How can a binder grip a surface where polar backbone groups need hydrogen-bond partners, while the aromatic and aliphatic side chains beside them need shelter from water? That was the problem posed by a site of strands and loops on a Rieske domain-containing protein from flowering plants (Mesangiospermae). All structures and binding effects here were computed, and none was measured experimentally.

The target sequence: MQGDPTYLVVENDKTLATYGINAVCTHLGCVVPWNKAENKFLCPCHGSQYNYQGKVVRGPAPLSLALAHADIDEGKVIFVPWAETDFRTGDAPWWS

The starting nanobody: EVQLVESGGGLVEAGGSLRLSCVASGLTSDTPFMAWFRQVPGQEREFVSHIRWSDGSTYYADSVKGRFTISRDNAKNAMYLQMNELKPDDTAVYYCAALRLVAILPDGEIYILFWGQGTQVTVSS

The two are predicted to dock like this:
Amino acid sequence: MQGDPTYLVVENDKTLATYGINAVCTHLGCVVPWNKAENKFLCPCHGSQYNYQGKVVRGPAPLSLALAHADIDEGKVIFVPWAETDFRTGDAPWWS
Amino acid sequence: EVQLVESGGGLVEAGGSLRLSCVASGLTSDTPFMAWFRQVPGQEREFVSHIRWSDGSTYYADSVKGRFTISRDNAKNAMYLQMNELKPDDTAVYYCAALRLVAILPDGEIYILFWGQGTQVTVSS
């Protein structure tokens, strides 16, 4: 997470206020931009797709984008690896 | 595309001063904050200060309050960090950072965080 391109997601009316999504594709490491037309992260290298939370929805990428806790309010901006259950899949985080 | 370029780092004796600059290109009205972070090798990046772009309000980490001043020049798309009374503990690579709005969705908002390349500040005793 340090130095990697990171997206920050602020969800409306959820208990999860803000989290980070590592933008590095889990296939072969391309940086994945947001695609406005598809409302998805769409990897330009091999066509992997991730929803707005970074969950993989189309391969060849085998795994969802890594999550981080992100605290960007008044005191600090900190990225701490997400070690809890991956709320997108129900599984343990593959990155921890 | 947003690009951030830091300058002004260097070697200075304890008690001295430096002024860091960050010049941004590609900034849009979507940028809510610009910030300074610093990093010592082997440690996580530490927040130093930020400035809200809309109203110019400022925030400082406790370790730098009273010694560092963040400011901006909207005409030049530039942000500055005036660092006074420098201590050896202030030695680090200093990074400029900016948030940009990427998407507004029914379920939430997405931002991307941009980083500059960093500028080294070394404070000798």

In the starting model, the nanobody's third binding loop, CDR3, formed backbone hydrogen bonds with target Thr6, Leu8, Val10 and Asn12. Its side chains covered an aromatic patch of target Tyr7, Trp34, Phe41 and Tyr52. Each step mutated only the binder and was judged against the current lead, initially this design.

The first step put glycine in place of Ala103, glutamate in place of Ile110 and glycine in place of Tyr111, and was predicted to be strongly damaging. Ile110 had touched all four aromatic residues, Ala103 target Trp34, and Tyr111 target Val10. The variant could not be placed reliably, but adding charge at a hydrophobic patch while removing two side chains was a plausible cause.

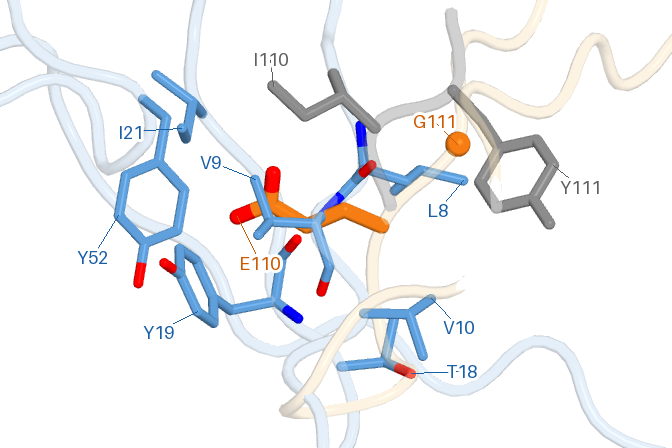
Glutamate in place of Ile110 and glycine in place of Tyr111, overlaid on the earlier pose near target Leu8 and Val10, with old side chains gray, new ones orange and target residues blue. These views use one predicted model apiece and draw its polar contacts as dashes; some don't hold up in repeat predictions, and the text doesn't count them.

Arginine in place of Pro106 with proline in place of Ile110 was predicted to destabilize the complex greatly. Pro106 had hydrogen-bonded through its backbone to target Asn12, and no dependable binding geometry remained. Proline lacks an amide hydrogen and restricts the backbone, so at 110 it may have distorted the paired strand.

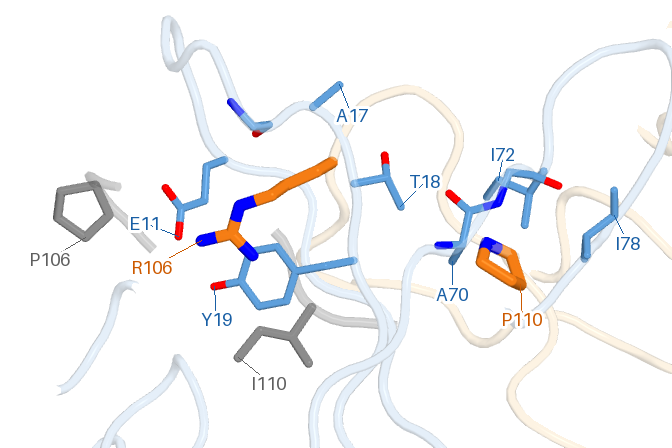
Proline in place of Ile110 and arginine in place of Pro106, overlaid on the earlier pose with target Glu11, Tyr19 and Ile72.

Glycine in place of Ala103, valine in place of Leu105 and aspartate in place of Glu109 were predicted to be tolerated, without displacing the current lead. Gly103 only grazed target Trp34, and Ile110 lost target Tyr52, but Val105 retained both aromatic partners and added target Asn39. Asp109 kept the backbone bond to target Val10. Small losses and gains apparently balanced.

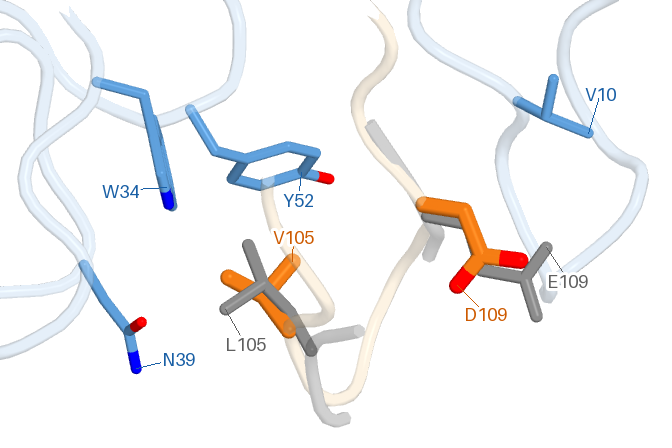
Valine in place of Leu105 and aspartate in place of Glu109, with target Val10, Trp34, Asn39 and Tyr52.

For valine in place of Glu109, isoleucine in place of Tyr111 and leucine in place of Ile112, the predicted effect was strongly negative. The first two positions had paired with the target backbone, while Ile112 lay against target Tyr7. All three replacements were hydrophobic, yet the binder's placement became uncertain, suggesting that shape mattered too.

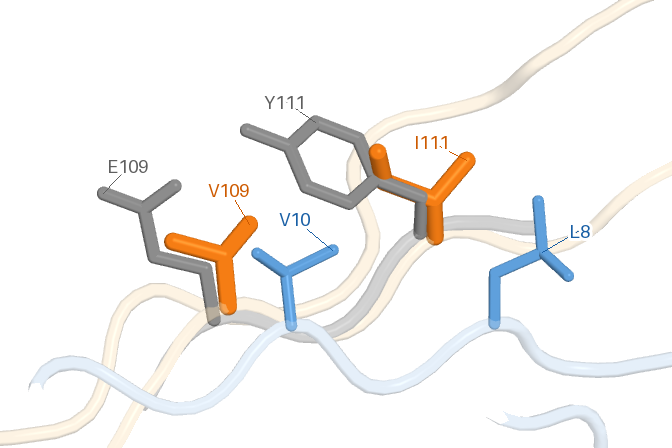
Isoleucine in place of Tyr111 and valine in place of Glu109, beside target Leu8 and Val10.

Glutamate in place of Tyr59, isoleucine in place of Asp107 and threonine in place of Ile110 were predicted to be severely damaging. With no trustworthy new arrangement, only the old contacts offered clues. Tyr59, in CDR2, had rested on target Glu74, which might repel another carboxylate, and threonine would offer the aromatic patch less nonpolar surface.

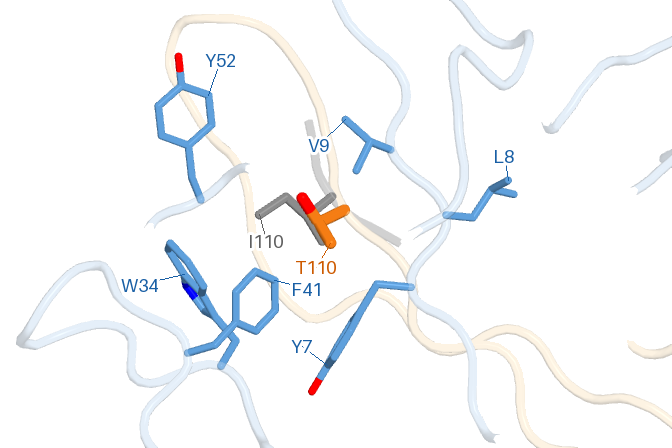
Threonine in place of Ile110, among target Tyr7, Trp34, Phe41 and Tyr52.

The next step, arginine in place of Tyr59, valine in place of Tyr111 and phenylalanine in place of Leu113, was predicted to destabilize the complex sharply. The new contacts were unresolved. Valine may have covered target Val10 less well than tyrosine, and a rigid ring may have fitted poorly where Leu113 had met target Phe79.

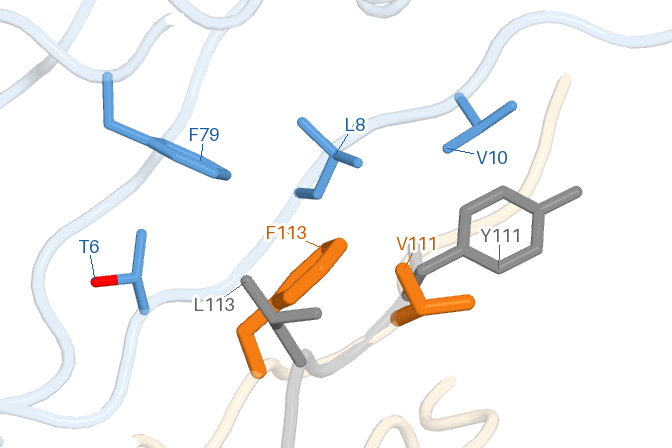
Phenylalanine in place of Leu113 and valine in place of Tyr111, with target Thr6, Leu8, Val10 and Phe79.

Valine in place of Leu99, methionine in place of Pro106 and valine in place of Tyr111 had a large negative predicted effect. Leu99 and Tyr111 had covered target Leu8 and Val10, neighbours on one face of a strand. Shortening both could have exposed that face, although the model was too uncertain to show it.

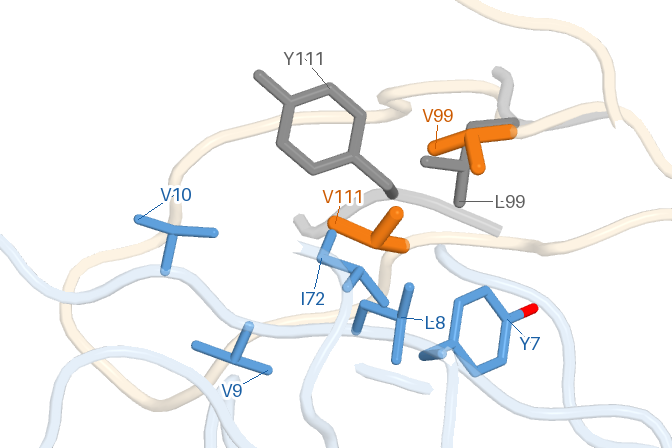
Valine in place of both Tyr111 and Leu99, overlaid on the earlier pose near target Leu8 and Val10.

Tryptophan in place of Tyr59, phenylalanine in place of Tyr111 and isoleucine in place of Leu113 were predicted to be damaging, though less severely. The original residues had touched target Glu74, Val10 and Phe79, respectively. Conserving aromatic and aliphatic character perhaps softened the loss, but still gave no well-defined complex.

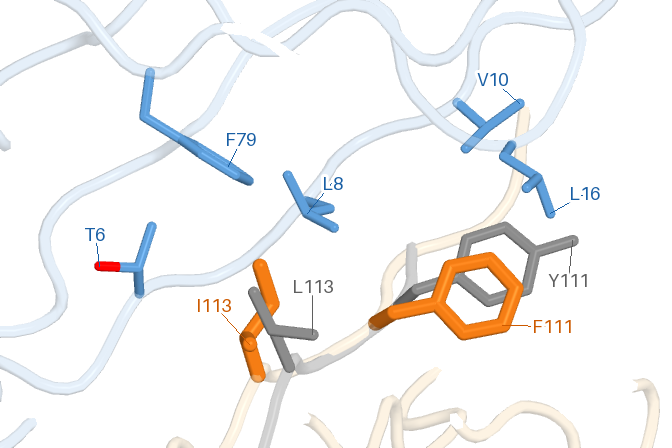
Phenylalanine in place of Tyr111 and isoleucine in place of Leu113, with target Leu8, Val10 and Phe79.

With aspartate in place of His50 and asparagine in place of both Pro106 and Glu109, the predicted effect was neutral, and the current lead stayed. Asp50 brushed target Gly75, whereas histidine had lacked a consistent partner. Both asparagines preserved the bonds to target Asn12 and Val10, presumably because these used the binder's backbone.

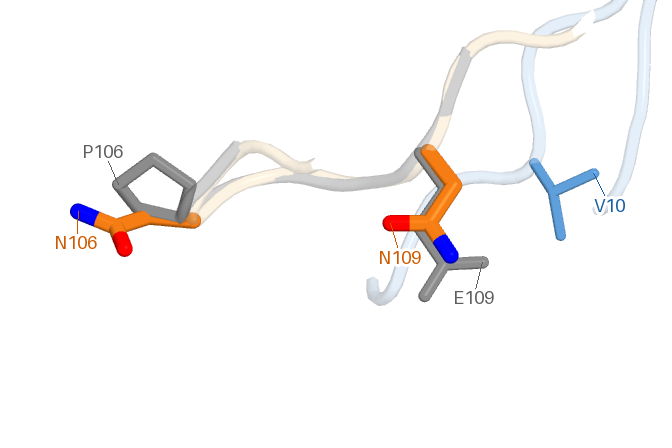
Asparagine in place of both Glu109 and Pro106, with target Val10.

Methionine in place of Ala103 and tyrosine in place of Leu113 were predicted to be highly damaging. Alanine had sat against target Trp34 and leucine against target Phe79. Both replacements were larger, so crowding was a reasonable guess, though no reliable structure supported it.

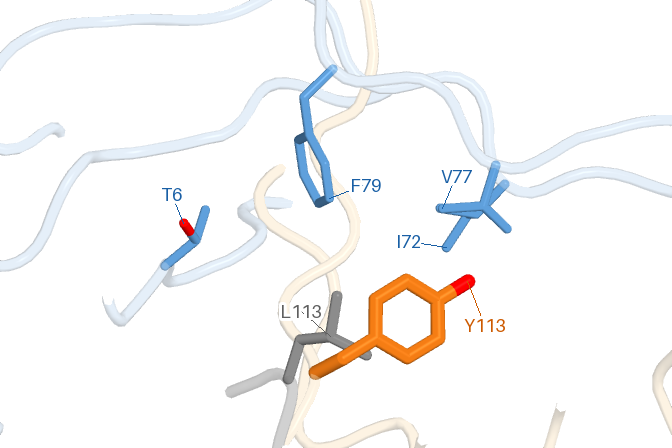
Tyrosine in place of Leu113, overlaid on the earlier pose near target Thr6, Ile72, Val77 and Phe79.

Lysine in place of Pro32 and threonine in place of Asp107 were predicted to be advantageous, and this variant became the current lead. Neither residue at 32, in CDR1, had a steady partner, and Thr107 kept the backbone bond to target Asn12 and the contact with target Tyr52. Elsewhere, binder Arg45 reached target Gln2, and binder Ile112 target Pro5. Removing a charge beside an aromatic ring may have helped, but neither mutation was tested alone.

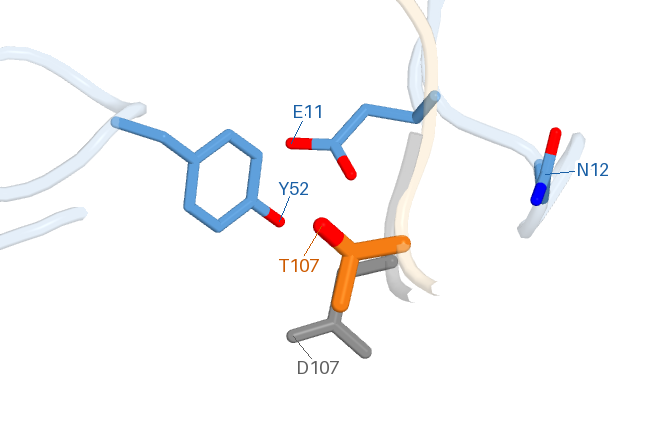
Threonine in place of Asp107, beside target Glu11, Asn12 and Tyr52.

Threonine in place of His50, tyrosine in place of Val102 and valine in place of Leu105 were predicted to destabilize the complex greatly. In the current lead, His50 hydrogen-bonded to the backbone of target Glu74 and Gly75. The shorter threonine lost those bonds, and Val105 lost target Tyr52. New contacts, including a hydrogen bond from Tyr102 to the backbone of target Trp34, apparently could not compensate.

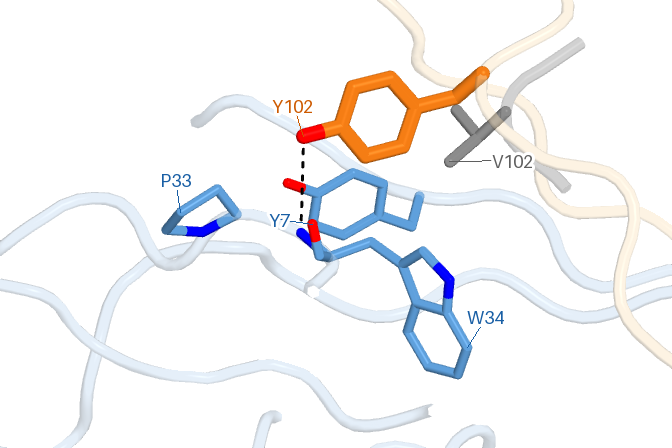
Tyrosine in place of Val102, with target Tyr7, Pro33 and Trp34.

Tyrosine in place of Arg52, threonine in place of Val102 and serine in place of Thr107 had a positive predicted effect, and all were carried forward. Binder Tyr52 lightly touched target Ile72, where arginine had made no lasting contact. Thr102 kept target Trp34 but lost target Tyr7, and Ser107 behaved like threonine. These contacts did not explain the gain.

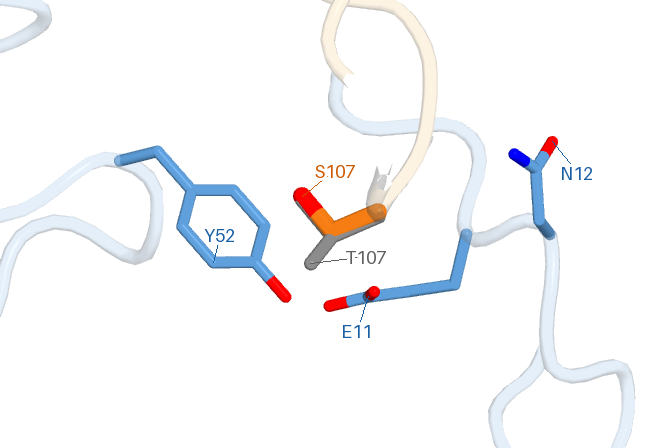
Serine in place of Thr107, beside target Glu11, Asn12 and Tyr52.

Valine in place of Thr102, glycine in place of Ser107 and glutamate in place of Leu113 were predicted to be strongly damaging, leaving the binding geometry undefined. Valine had served at 102 in earlier leads, so suspicion fell on the others. Glutamate would bring charge against target Phe79, and glycine could loosen the loop at target Asn12.

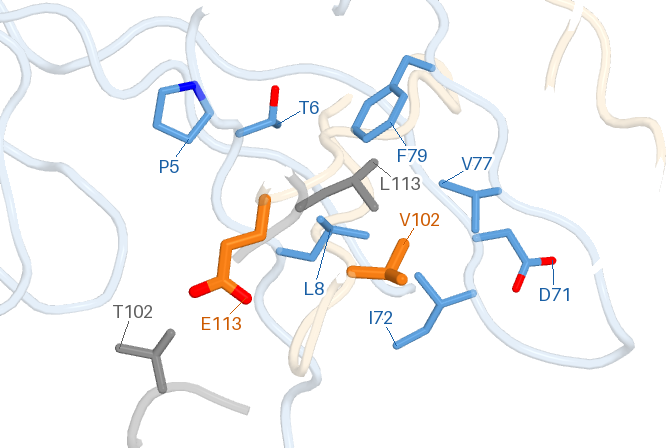
Glutamate in place of Leu113 and valine in place of Thr102, overlaid on the earlier pose with target Thr6, Leu8 and Phe79.

Leucine in place of Phe33, asparagine in place of Ser107 and valine in place of Glu109 were predicted to stabilize the complex, and joined the current lead. Position 33 switched from target Val77 to Ile72, while 107 and 109 kept their backbone bonds. Binder Lys32 gained a salt bridge with target Asp73, and framework Phe37 added target Ile72 and Phe79, although binder Phe47 lost target Lys76. The smaller leucine may have let this flank settle closer, and valine suits extended backbones, but their contributions could not be separated.

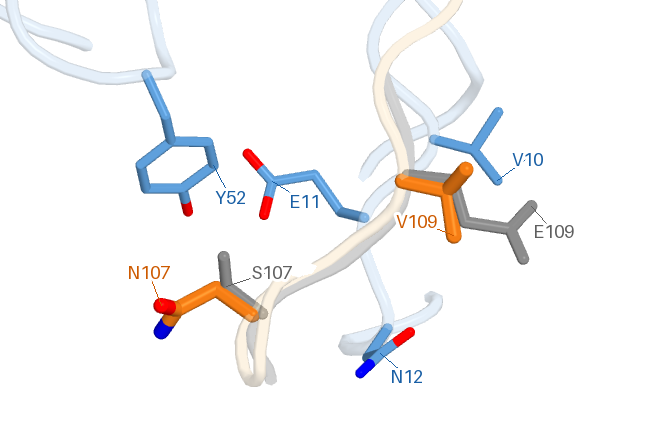
Asparagine in place of Ser107 and valine in place of Glu109, with target Val10, Asn12 and Tyr52.

For alanine in place of Leu99, glycine in place of Asn107 and serine in place of Val109, the predicted effect was strongly negative. No convincing placement emerged. Alanine probably fell short of target Leu8, while glycine and serine may have made the segment bonded to target Val10 and Asn12 too flexible.

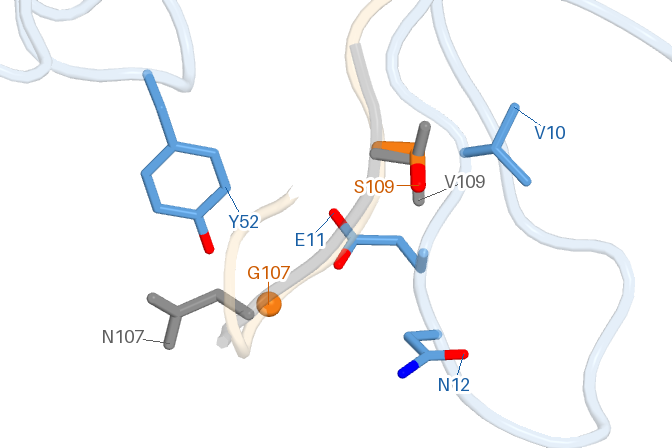
Glycine in place of Asn107 and serine in place of Val109, with target Val10, Asn12 and Tyr52.

Phenylalanine in place of both binder Tyr52 and Tyr59, with alanine in place of Gly108, was predicted to be damaging. In the current lead, binder Tyr52 hydrogen-bonded to target Asp73 and the backbone of target Glu74, while Tyr59 lay on target Glu74 and Gly75. Neither phenylalanine held a contact, and the Lys32 salt bridge disappeared. Ala108 gained contact with target Tyr52, but losing the hydroxyls probably outweighed that.

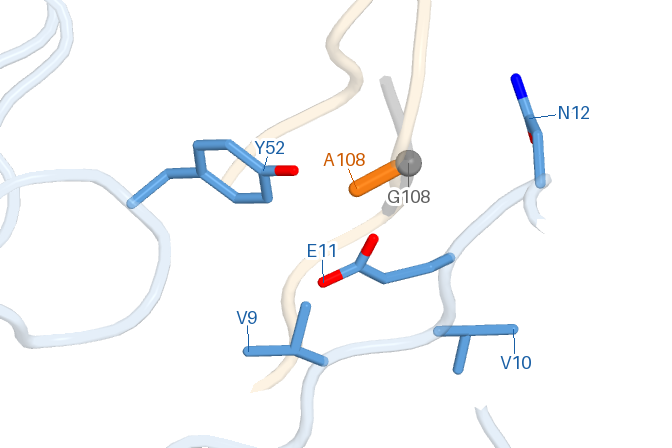
Alanine in place of Gly108, beside target Val10, Glu11, Asn12 and Tyr52.

The best design came from the fifteenth step and was predicted to form a far more favorable complex than the start. It carried Lys32, Leu33, Tyr52, Thr102, Asn107 and Val109.

Its sequence: EVQLVESGGGLVEAGGSLRLSCVASGLTSDTKLMAWFRQVPGQEREFVSHIYWSDGSTYYADSVKGRFTISRDNAKNAMYLQMNELKPDDTAVYYCAALRLTAILPNGVIYILFWGQGTQVTVSS

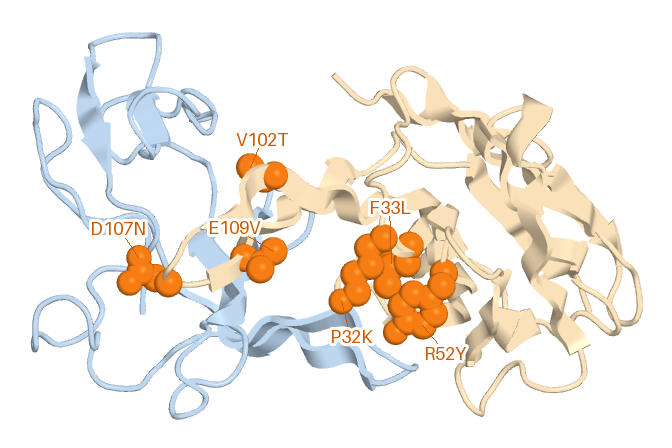
The whole final complex, with the target pale blue, the binder pale orange and side chains that differ from the start as orange spheres.

The predictions favored an extended CDR3 whose backbone at 107, 109, 111 and 113 paired with target Asn12, Val10, Leu8 and Thr6. Around it they favored closely fitted hydrophobic side chains: Ile110 on the aromatic patch, Tyr111 on target Val10, Leu113 on target Phe79, Leu99 on target Leu8, and Ala103 and Leu105 on target Trp34. On the other flank, binder Leu33 and Phe37 covered target Ile72, while binder Lys32, His50 and Tyr52 supplied a positive charge and hydrogen bonds to the target's acidic Asp73 to Gly75 loop.

There was room for variation at binder 109, and for small, neutral polar residues at 107. The changes to avoid were glycine at 107, bulk at 102 or 103, loss of the CDR2 hydroxyls, and new charge or shape at 99, 110, 111 or 113, bearing in mind that each was tested only alongside other mutations.